A nanobody against Immunity protein 51

The target is Immunity protein 51 from Actinomycetes, possibly a single domain of it: MPFLVVERDQFVARFPASPADDLEQLEDQDFYVTLTGGPTYYATVMTLGAIDAALRRWAVTGEAAGGRYFFTTDLVITPRPGLTAMIDAIEGLVREGEIGGACQVIPDPT

The starting nanobody, numbered sequentially along its chain: QVQLVESGGGLVQPGRSLRLSCAASGYSFLATWMAWYRQAPGKQRELVASINFLGRTYYADSVKGRFTISRDNGKNTVYLQMNSLKPEDTAVYYCNVRAPQYWGQGTQVTVSS

Computed backbone of the complex, before any changes:
């Protein structure tokens, strides 16, 4: 599985890519965020629109008590879609020392 | 407690098909991403395919066009339709929920003539 890789001073973010994806229009994406010399975190980054779409879908499928709630321990919400906005949000979490409280530690996917 | 139970593995000849199923049990509605991984002897576990709650799918290059991941409405079940199987597809296939992280016990797929 090819992962795209984005490198920053404090971390490397990896995410699965589809050739069909317009990366600057993404409304949801999961990331594997490896801190320099540190652990790998899993982050689910979503816009409010993507969360609303999930809740509406679950109202049809019956998931989450018919879409009455949405939660996860690794959710990061961005006001704008796209890879740039998502990576900027992750970088903020890392710089502020908040990623360990917001996201799960997981094994490296590779 | 959430559990993932895989089924549908077996021994098949090259060029044949198998359909894997993964049923999630327990009281979780957090399956935003469900995935299939595989691990061949002596190799690292690799992502094969994934699907999220919005219907977005990802496939490893080695399986594109041959494998299809799908999700059954309302049943917390994910499937992997594996067509045109090759000896290289031989592995233990694991079902996965990414957040929170849960793994199944795996189902063996063996492709041999």
């Amino acid at each position: 599985m090819p992962f795209l890789v984005v490198e920053r001073d404090q971390f490397v973010a990896r995410f699965p890519a589809s050739p069909a994806d317009d990366l600057e229009q993404l409304e949801d994406q999961d990331f594997y965020v490896t801190l320099t010399g540190g652990p790998t975190y899993y982050a689910t980054v979503m816009t409010l629109g993507a969360i609303d779409a999930a809740l509406r879908r679950w109202a049809v499928t019956g998931e989450a008590a018919g879409g009455r709630y949405f939660f996860t321990t690794d959710l990061v919400i961005t006001p704008r879609p796209g890879l740039t906005a998502m990576i900027d949000a992750i970088e903020g979490l890392v710089r502020e020392g908040e990623i360990g409280g917001a996201c799960q530690v997981i094994p490296d996917p590779t | 407690q959430v559990q993932l139970v895989e089924s549908g593995g077996g021994l098949v000849q090259p060029g044949r098909s198998l359909r894997l199923s993964c049923a999630a049990s327990g009281y979780s509605f957090l399956a935003t991403w469900m995935a299939w991984y595989r691990q061949a002897p002596g190799k690292q576990r690799e992502l094969v395919a994934s699907i999220n709650f919005l219907g977005r799918t990802y496939y490893a290059d080695s399986v594109k066009g041959r494998f299809t991941i799908s999700r059954d409405n309302g049943k917390n079940t994910v499937y992997l339709q594996m067509n045109s199987l090759k000896p290289e597809d031989t592995a233990v296939y694991y079902c996965n929920v990414r957040a929170p992280q849960y793994w199944g016990q795996g189902t063996q797929v063996t492709v041999s003539s």

The site spans target strands bearing Asp28, Asp30 and Tyr42, a helix bearing Trp58, and nearby loops. At the start, the binder's CDR2 reaches Asp28 and the helix, CDR1 touches Asp30, and CDR3 meets Asp30 and Tyr42. All structures and binding effects described here are predicted by computation, and none is measured.

What happens with Leu30Arg and Ala31His in CDR1, together with Pro100Arg in CDR3? The candidate ranks far higher than the start and becomes the running best. The old CDR1 residues have no stable contacts, and the proline only grazes target Gln104. Now Arg30 hydrogen-bonds to target Tyr69, His31 meets target Phe71 and Thr72, and Arg100 forms a salt bridge with target Asp74 while hydrogen-bonding to Gln104. This candidate alone cannot divide the credit.

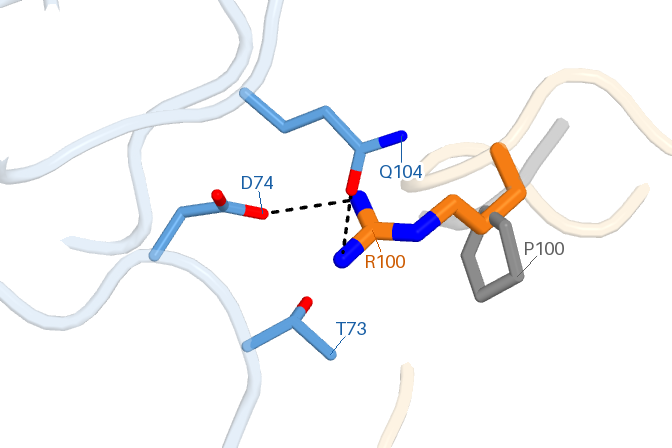
Pro100Arg near target Thr73, Asp74 and Gln104, with the old binder laid onto the new pose, the old side chain gray, the new one orange and target residues blue. Each close-up shows one of several predicted models, with close polar atoms joined by dashes; some don't hold up in repeat predictions, and the text doesn't count them.

What does the reversal Arg100Pro do? It ranks lower than the running best. Proline cannot pair with target Asp74 or donate a hydrogen bond to Gln104, and binder Gln101 also loses its bond to target Tyr32. Arginine therefore appears to supply part of the earlier gain.

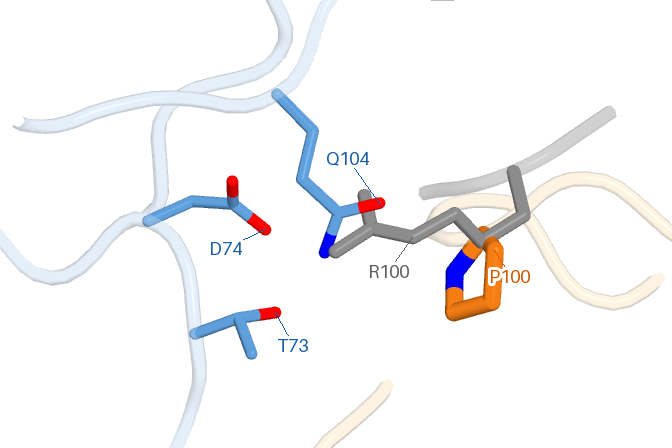
Arg100Pro beside target Thr73, Asp74 and Gln104.

How does Arg98Glu fare in CDR3? This candidate ranks lower. Arginine forms a salt bridge with target Asp30 and lies against Pro16 and Tyr32, whereas glutamate makes only a backbone hydrogen bond to Tyr32. Losing the charge pair is a likely cause.

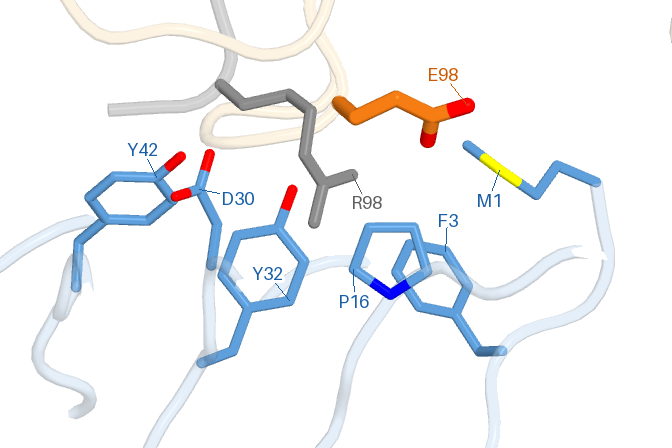
Arg98Glu with target Pro16, Asp30, Tyr32 and Tyr42.

What comes of Phe29Ile in CDR1 with Asn52Thr in CDR2? The pair ranks higher and joins the running best. Neither residue at binder position 29 has a lasting target contact, and threonine hydrogen-bonds to target Asp28 just as asparagine does. The contacts do not explain the gain or show which mutation provides it.

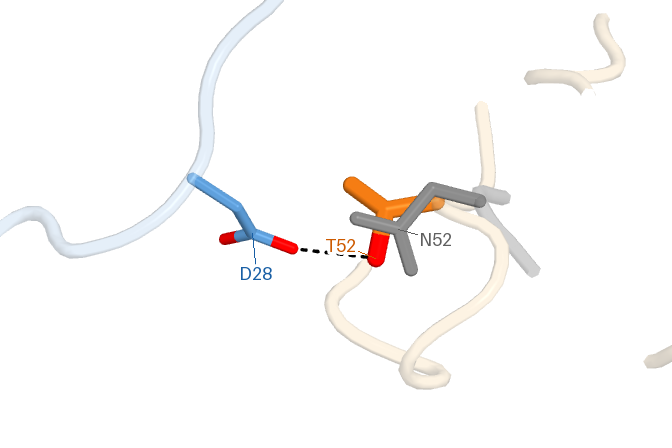
Asn52Thr next to target Asp28.

What is the effect of Tyr58Asn in CDR2? It ranks far lower. The tyrosine ring covers target Pro2, Pro16, Ala17 and Ser18 and hydrogen-bonds to the Pro2 backbone. Asparagine retains only Ala17 and finds a hydrogen bond to target Asp21, and the pose shifts. A small amide seems a poor substitute for a broad ring on this loop.

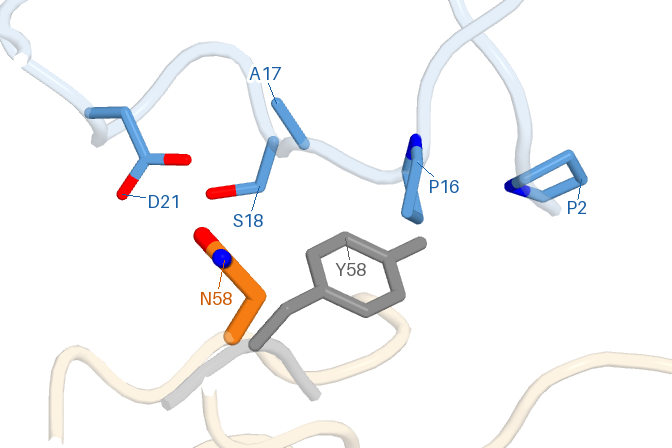
Tyr58Asn among target Pro2, Pro16, Ala17, Ser18 and Asp21.

And Trp33Ala in CDR1? The candidate ranks higher and takes over as the running best. Tryptophan lies across target Asp28, Gln29 and Asp30. Alanine still touches Asp30 and adds a backbone hydrogen bond to target Tyr42, while the backbone of binder Leu54 bonds to Asp28. Removing bulk may let the loops settle against these polar strands.

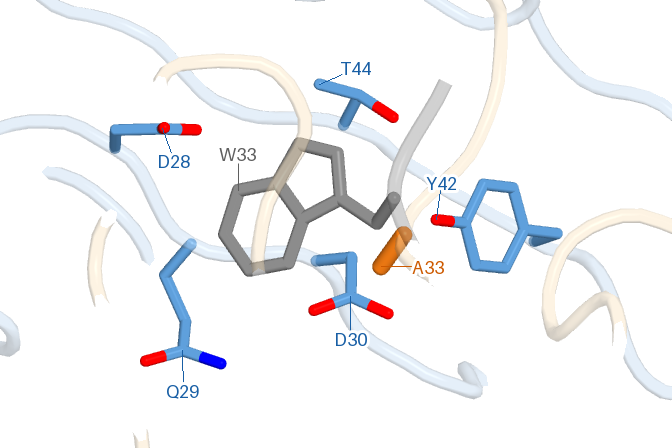
Trp33Ala with target Asp28, Gln29, Asp30 and Tyr42.

Where does Thr32Ser, also in CDR1, leave the design? It ranks higher, and serine is carried forward. Both residues merely brush target Tyr42, but neighbouring binder His31 gains a hydrogen bond to target Thr72, while binder Arg98 loses touch with Tyr42. Any benefit of dropping the methyl group is probably indirect.

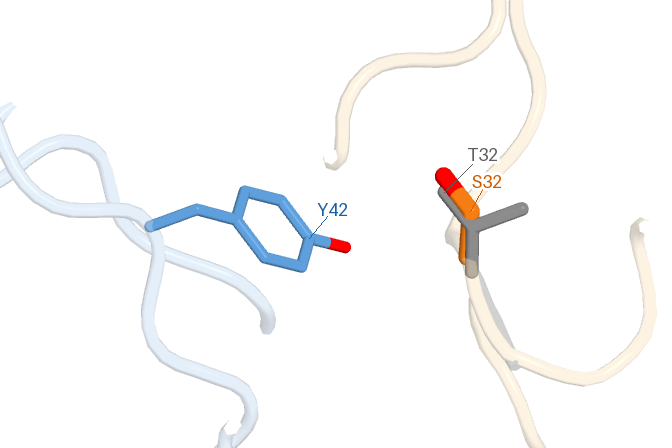
Thr32Ser beside target Tyr42.

What about Ala33Lys in CDR1 combined with Phe53Ser in CDR2? The combination ranks far lower, and no reliable binding arrangement is predicted. In the running best, Ala33 sits against target Asp30, and Phe53 rests among target Met46, Trp58, Phe70 and Thr72. Lysine may crowd the strands, or serine may be too polar for that largely hydrophobic patch, but neither effect is isolated.

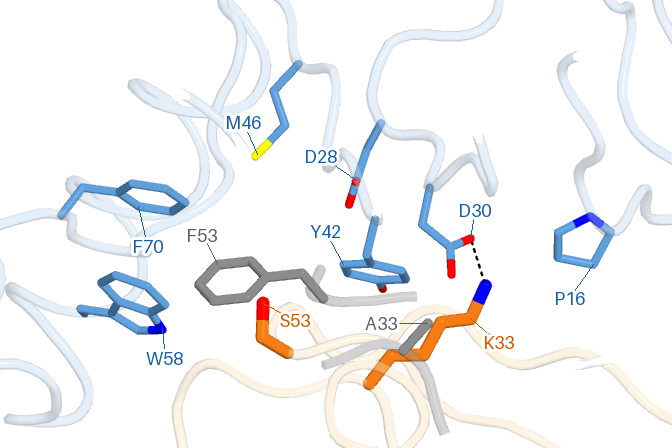
Phe53Ser and Ala33Lys with target Asp30, Tyr42, Met46, Trp58 and Phe70.

How do His31Ser, Ser50Leu and Arg100Leu, in CDR1, CDR2 and CDR3 respectively, perform together? They rank far lower. Ser31 trades histidine's contacts with target Phe71 and Thr72 for Phe70 and bonds involving the backbone. Leu50, like serine, hardly reaches target Pro16, and Leu100 forfeits the salt bridge to target Asp74. The pose moves and binder Ala33 loses its contacts, so the causes are entangled.

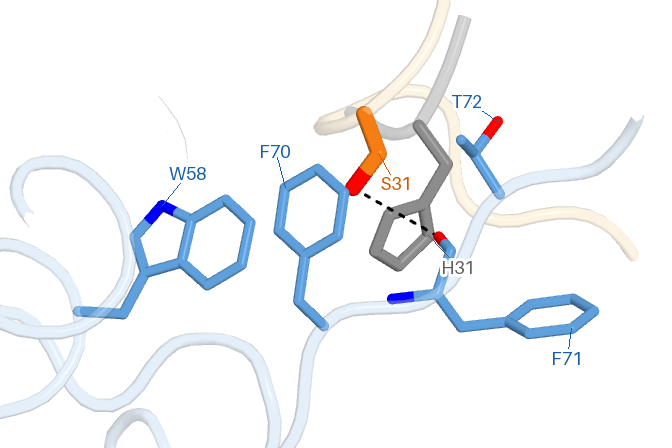
His31Ser near target Trp58, Phe70, Phe71 and Thr72, with the old binder laid onto the new pose.

What does Tyr58Phe change? The ranking stays about level, and the running best keeps tyrosine. Phenylalanine covers the same target residues, Pro16, Ala17 and Ser18, suggesting that the ring matters here and the hydroxyl is dispensable.

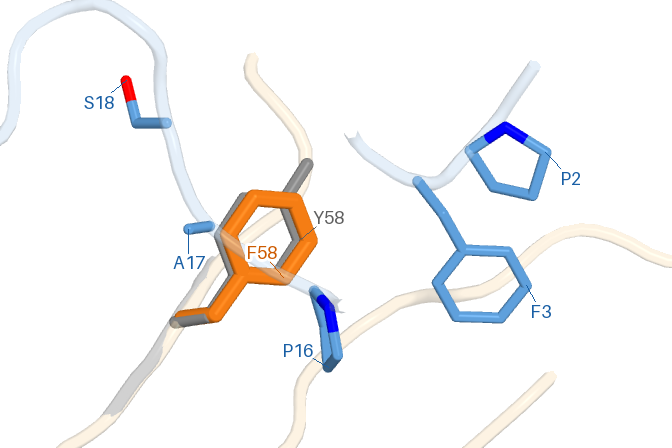
Tyr58Phe with target Pro16, Ala17 and Ser18.

How does Arg98Asp compare? It ranks far lower. Aspartate touches target Tyr42, but arginine's contacts with Pro16 and Tyr32 vanish, and the salt bridge gives way to a negative charge close to target Asp30. Repulsion probably compounds the loss, and binder His31 and Ala33 also lose hydrogen bonds.

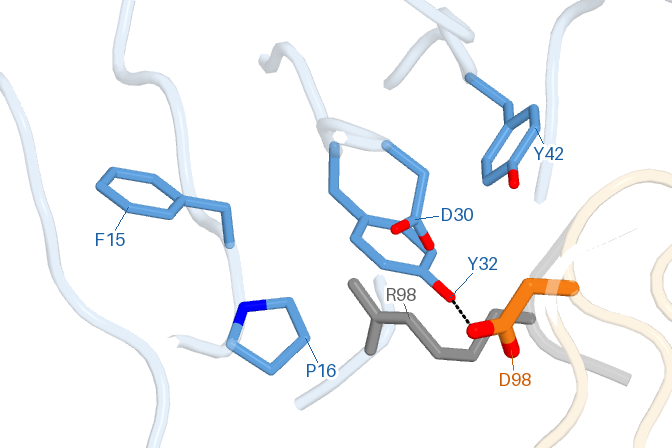
Arg98Asp with target Pro16, Asp30, Tyr32 and Tyr42.

What follows from Tyr58His, Arg98Tyr and Arg100Asn together? The candidate ranks far lower. His58 holds target Ala17 and Ser18 but lets go of Pro16. Tyr98 nestles against target Pro16, Tyr32 and Tyr42 without pairing with Asp30, and Asn100 leaves target Asp74 and only skims Pro107. Losing both CDR3 salt bridges is a plausible cause, though no single mutation can be blamed.

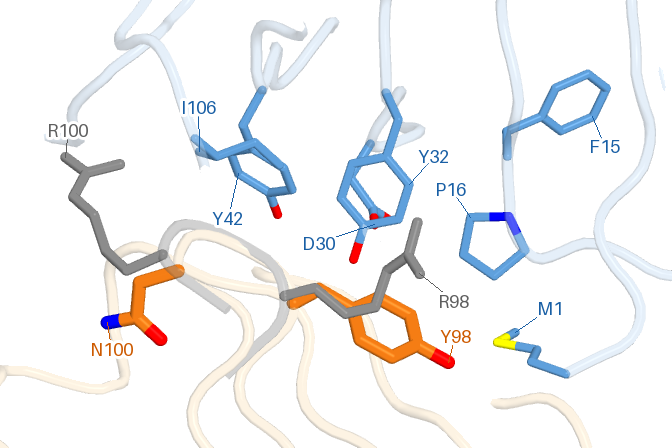
Arg98Tyr and Arg100Asn with target Pro16, Asp30, Tyr32, Tyr42 and Ile106.

What does His31Ala do on its own? It ranks lower. Histidine lies against target Phe71 and Thr72 and hydrogen-bonds to the latter, while alanine manages only a backbone bond to Thr72. The imidazole ring evidently contributes in the model, perhaps through both its flat face and its polar nitrogens.

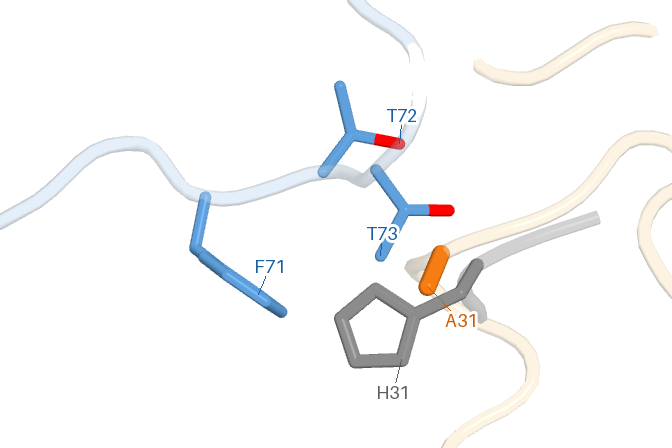
His31Ala beside target Phe71, Thr72 and Thr73.

And Ser32Gly, Leu54Arg and Arg98His, spread across the three CDRs? This set ranks far lower. Gly32 loses serine's faint contact with target Tyr42. Arg54 keeps leucine's contacts with target Asp28 and Ala50 but not Met46. His98 reaches target Asp30 with a hydrogen bond in place of a salt bridge. That last change fits the other losses at binder position 98, although all three mutations may contribute.

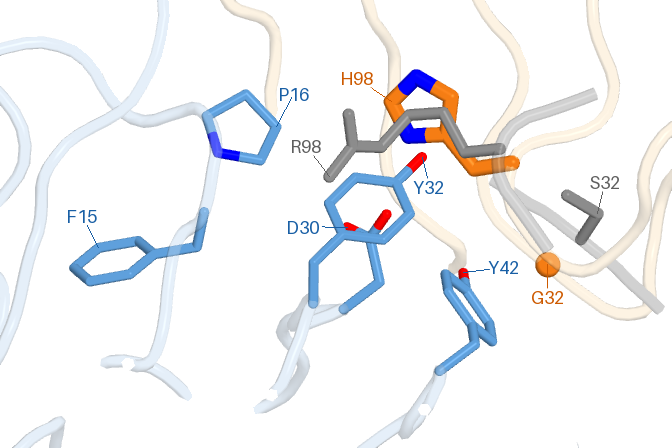
Arg98His and Ser32Gly with target Pro16, Asp30, Tyr32 and Tyr42.

What happens when His31Ala accompanies Tyr58Asn? The pair ranks lower. Ala31 again keeps only its backbone bond to target Thr72. Asn58 replaces the ring but this time touches target Pro16 and Ala17 and hydrogen-bonds to the backbones of Pro2 and Ser18. These contacts may explain why the drop is milder than for Tyr58Asn alone, which is compared with an earlier running best.

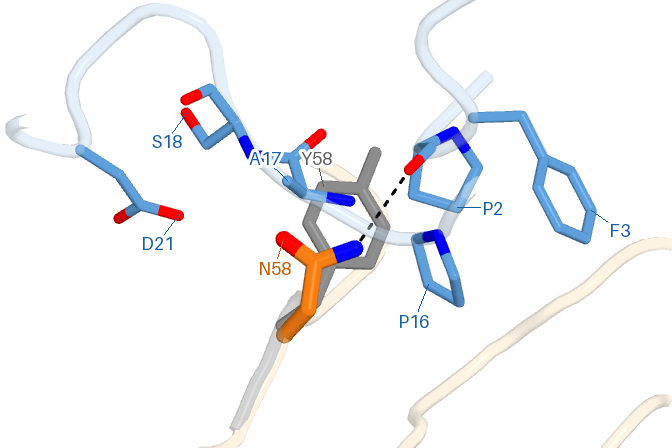
Tyr58Asn among target Pro2, Pro16, Ala17 and Ser18.

What is the result of Ala99Ile in CDR3? The candidate ranks far lower. Both side chains touch target Tyr42, and the flanking binder arginines even gain hydrogen bonds, so the contacts do not account for the fall. A larger, branched residue may fit poorly here or strain the loop.

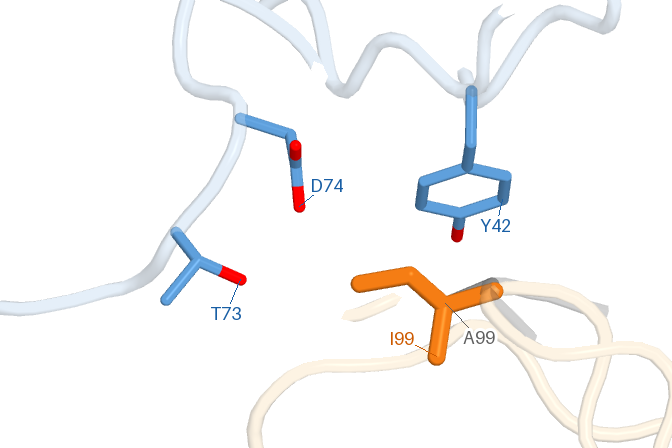
Ala99Ile with target Tyr42, Thr73 and Asp74.

How does Phe53Val fare alongside Tyr58Phe? It ranks about the same, and neither mutation is kept. Phe58 preserves tyrosine's contacts. Val53 retains target Met46 but gives up Trp58, Phe70 and Thr72, while binder Leu54 picks up Phe70, perhaps compensating. At least in this pairing, binder position 53 does not seem to need a ring.

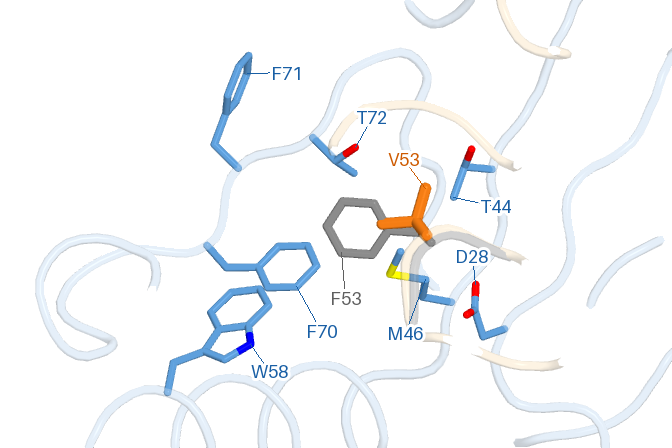
Phe53Val with target Met46, Trp58, Phe70 and Thr72.

The best design overall carries Phe29Ile, Leu30Arg, Ala31His, Thr32Ser, Trp33Ala, Asn52Thr and Pro100Arg. It ranks far higher than the start, and its interface is predicted with confidence.

Its sequence is: QVQLVESGGGLVQPGRSLRLSCAASGYSIRHSAMAWYRQAPGKQRELVASITFLGRTYYADSVKGRFTISRDNGKNTVYLQMNSLKPEDTAVYYCNVRARQYWGQGTQVTVSS

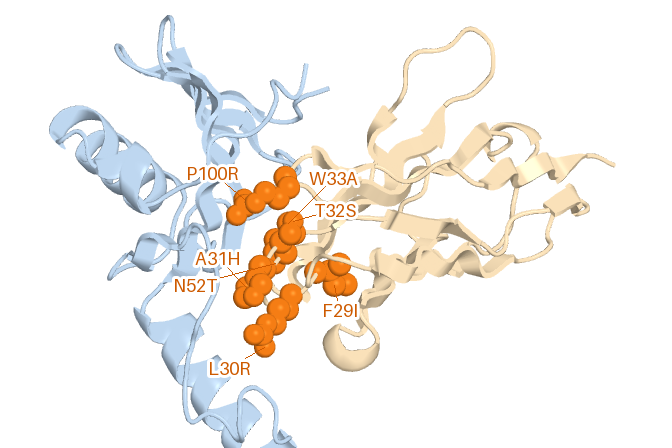
The whole final complex, with the target pale blue, the binder pale orange and side chains that differ from the start as orange spheres.

What does this target want from a binder? The predictions favor arginines at binder positions 98 and 100, paired with target Asp30 and Asp74. They favor an aromatic ring at 58, either tyrosine or phenylalanine, over target Pro16 to Ser18, and histidine at 31 against target Phe71 and Thr72. Small residues suit binder positions 32, 33 and 99, near target Tyr42. Binder Thr52 and the Leu54 backbone hydrogen-bond to target Asp28, and a hydrophobic residue at 53 appears to suit target Met46. The predictions argue against acids at binder position 98, proline at 100, asparagine at 58, alanine at 31 and isoleucine at 99, and against combining lysine at 33 with serine at 53.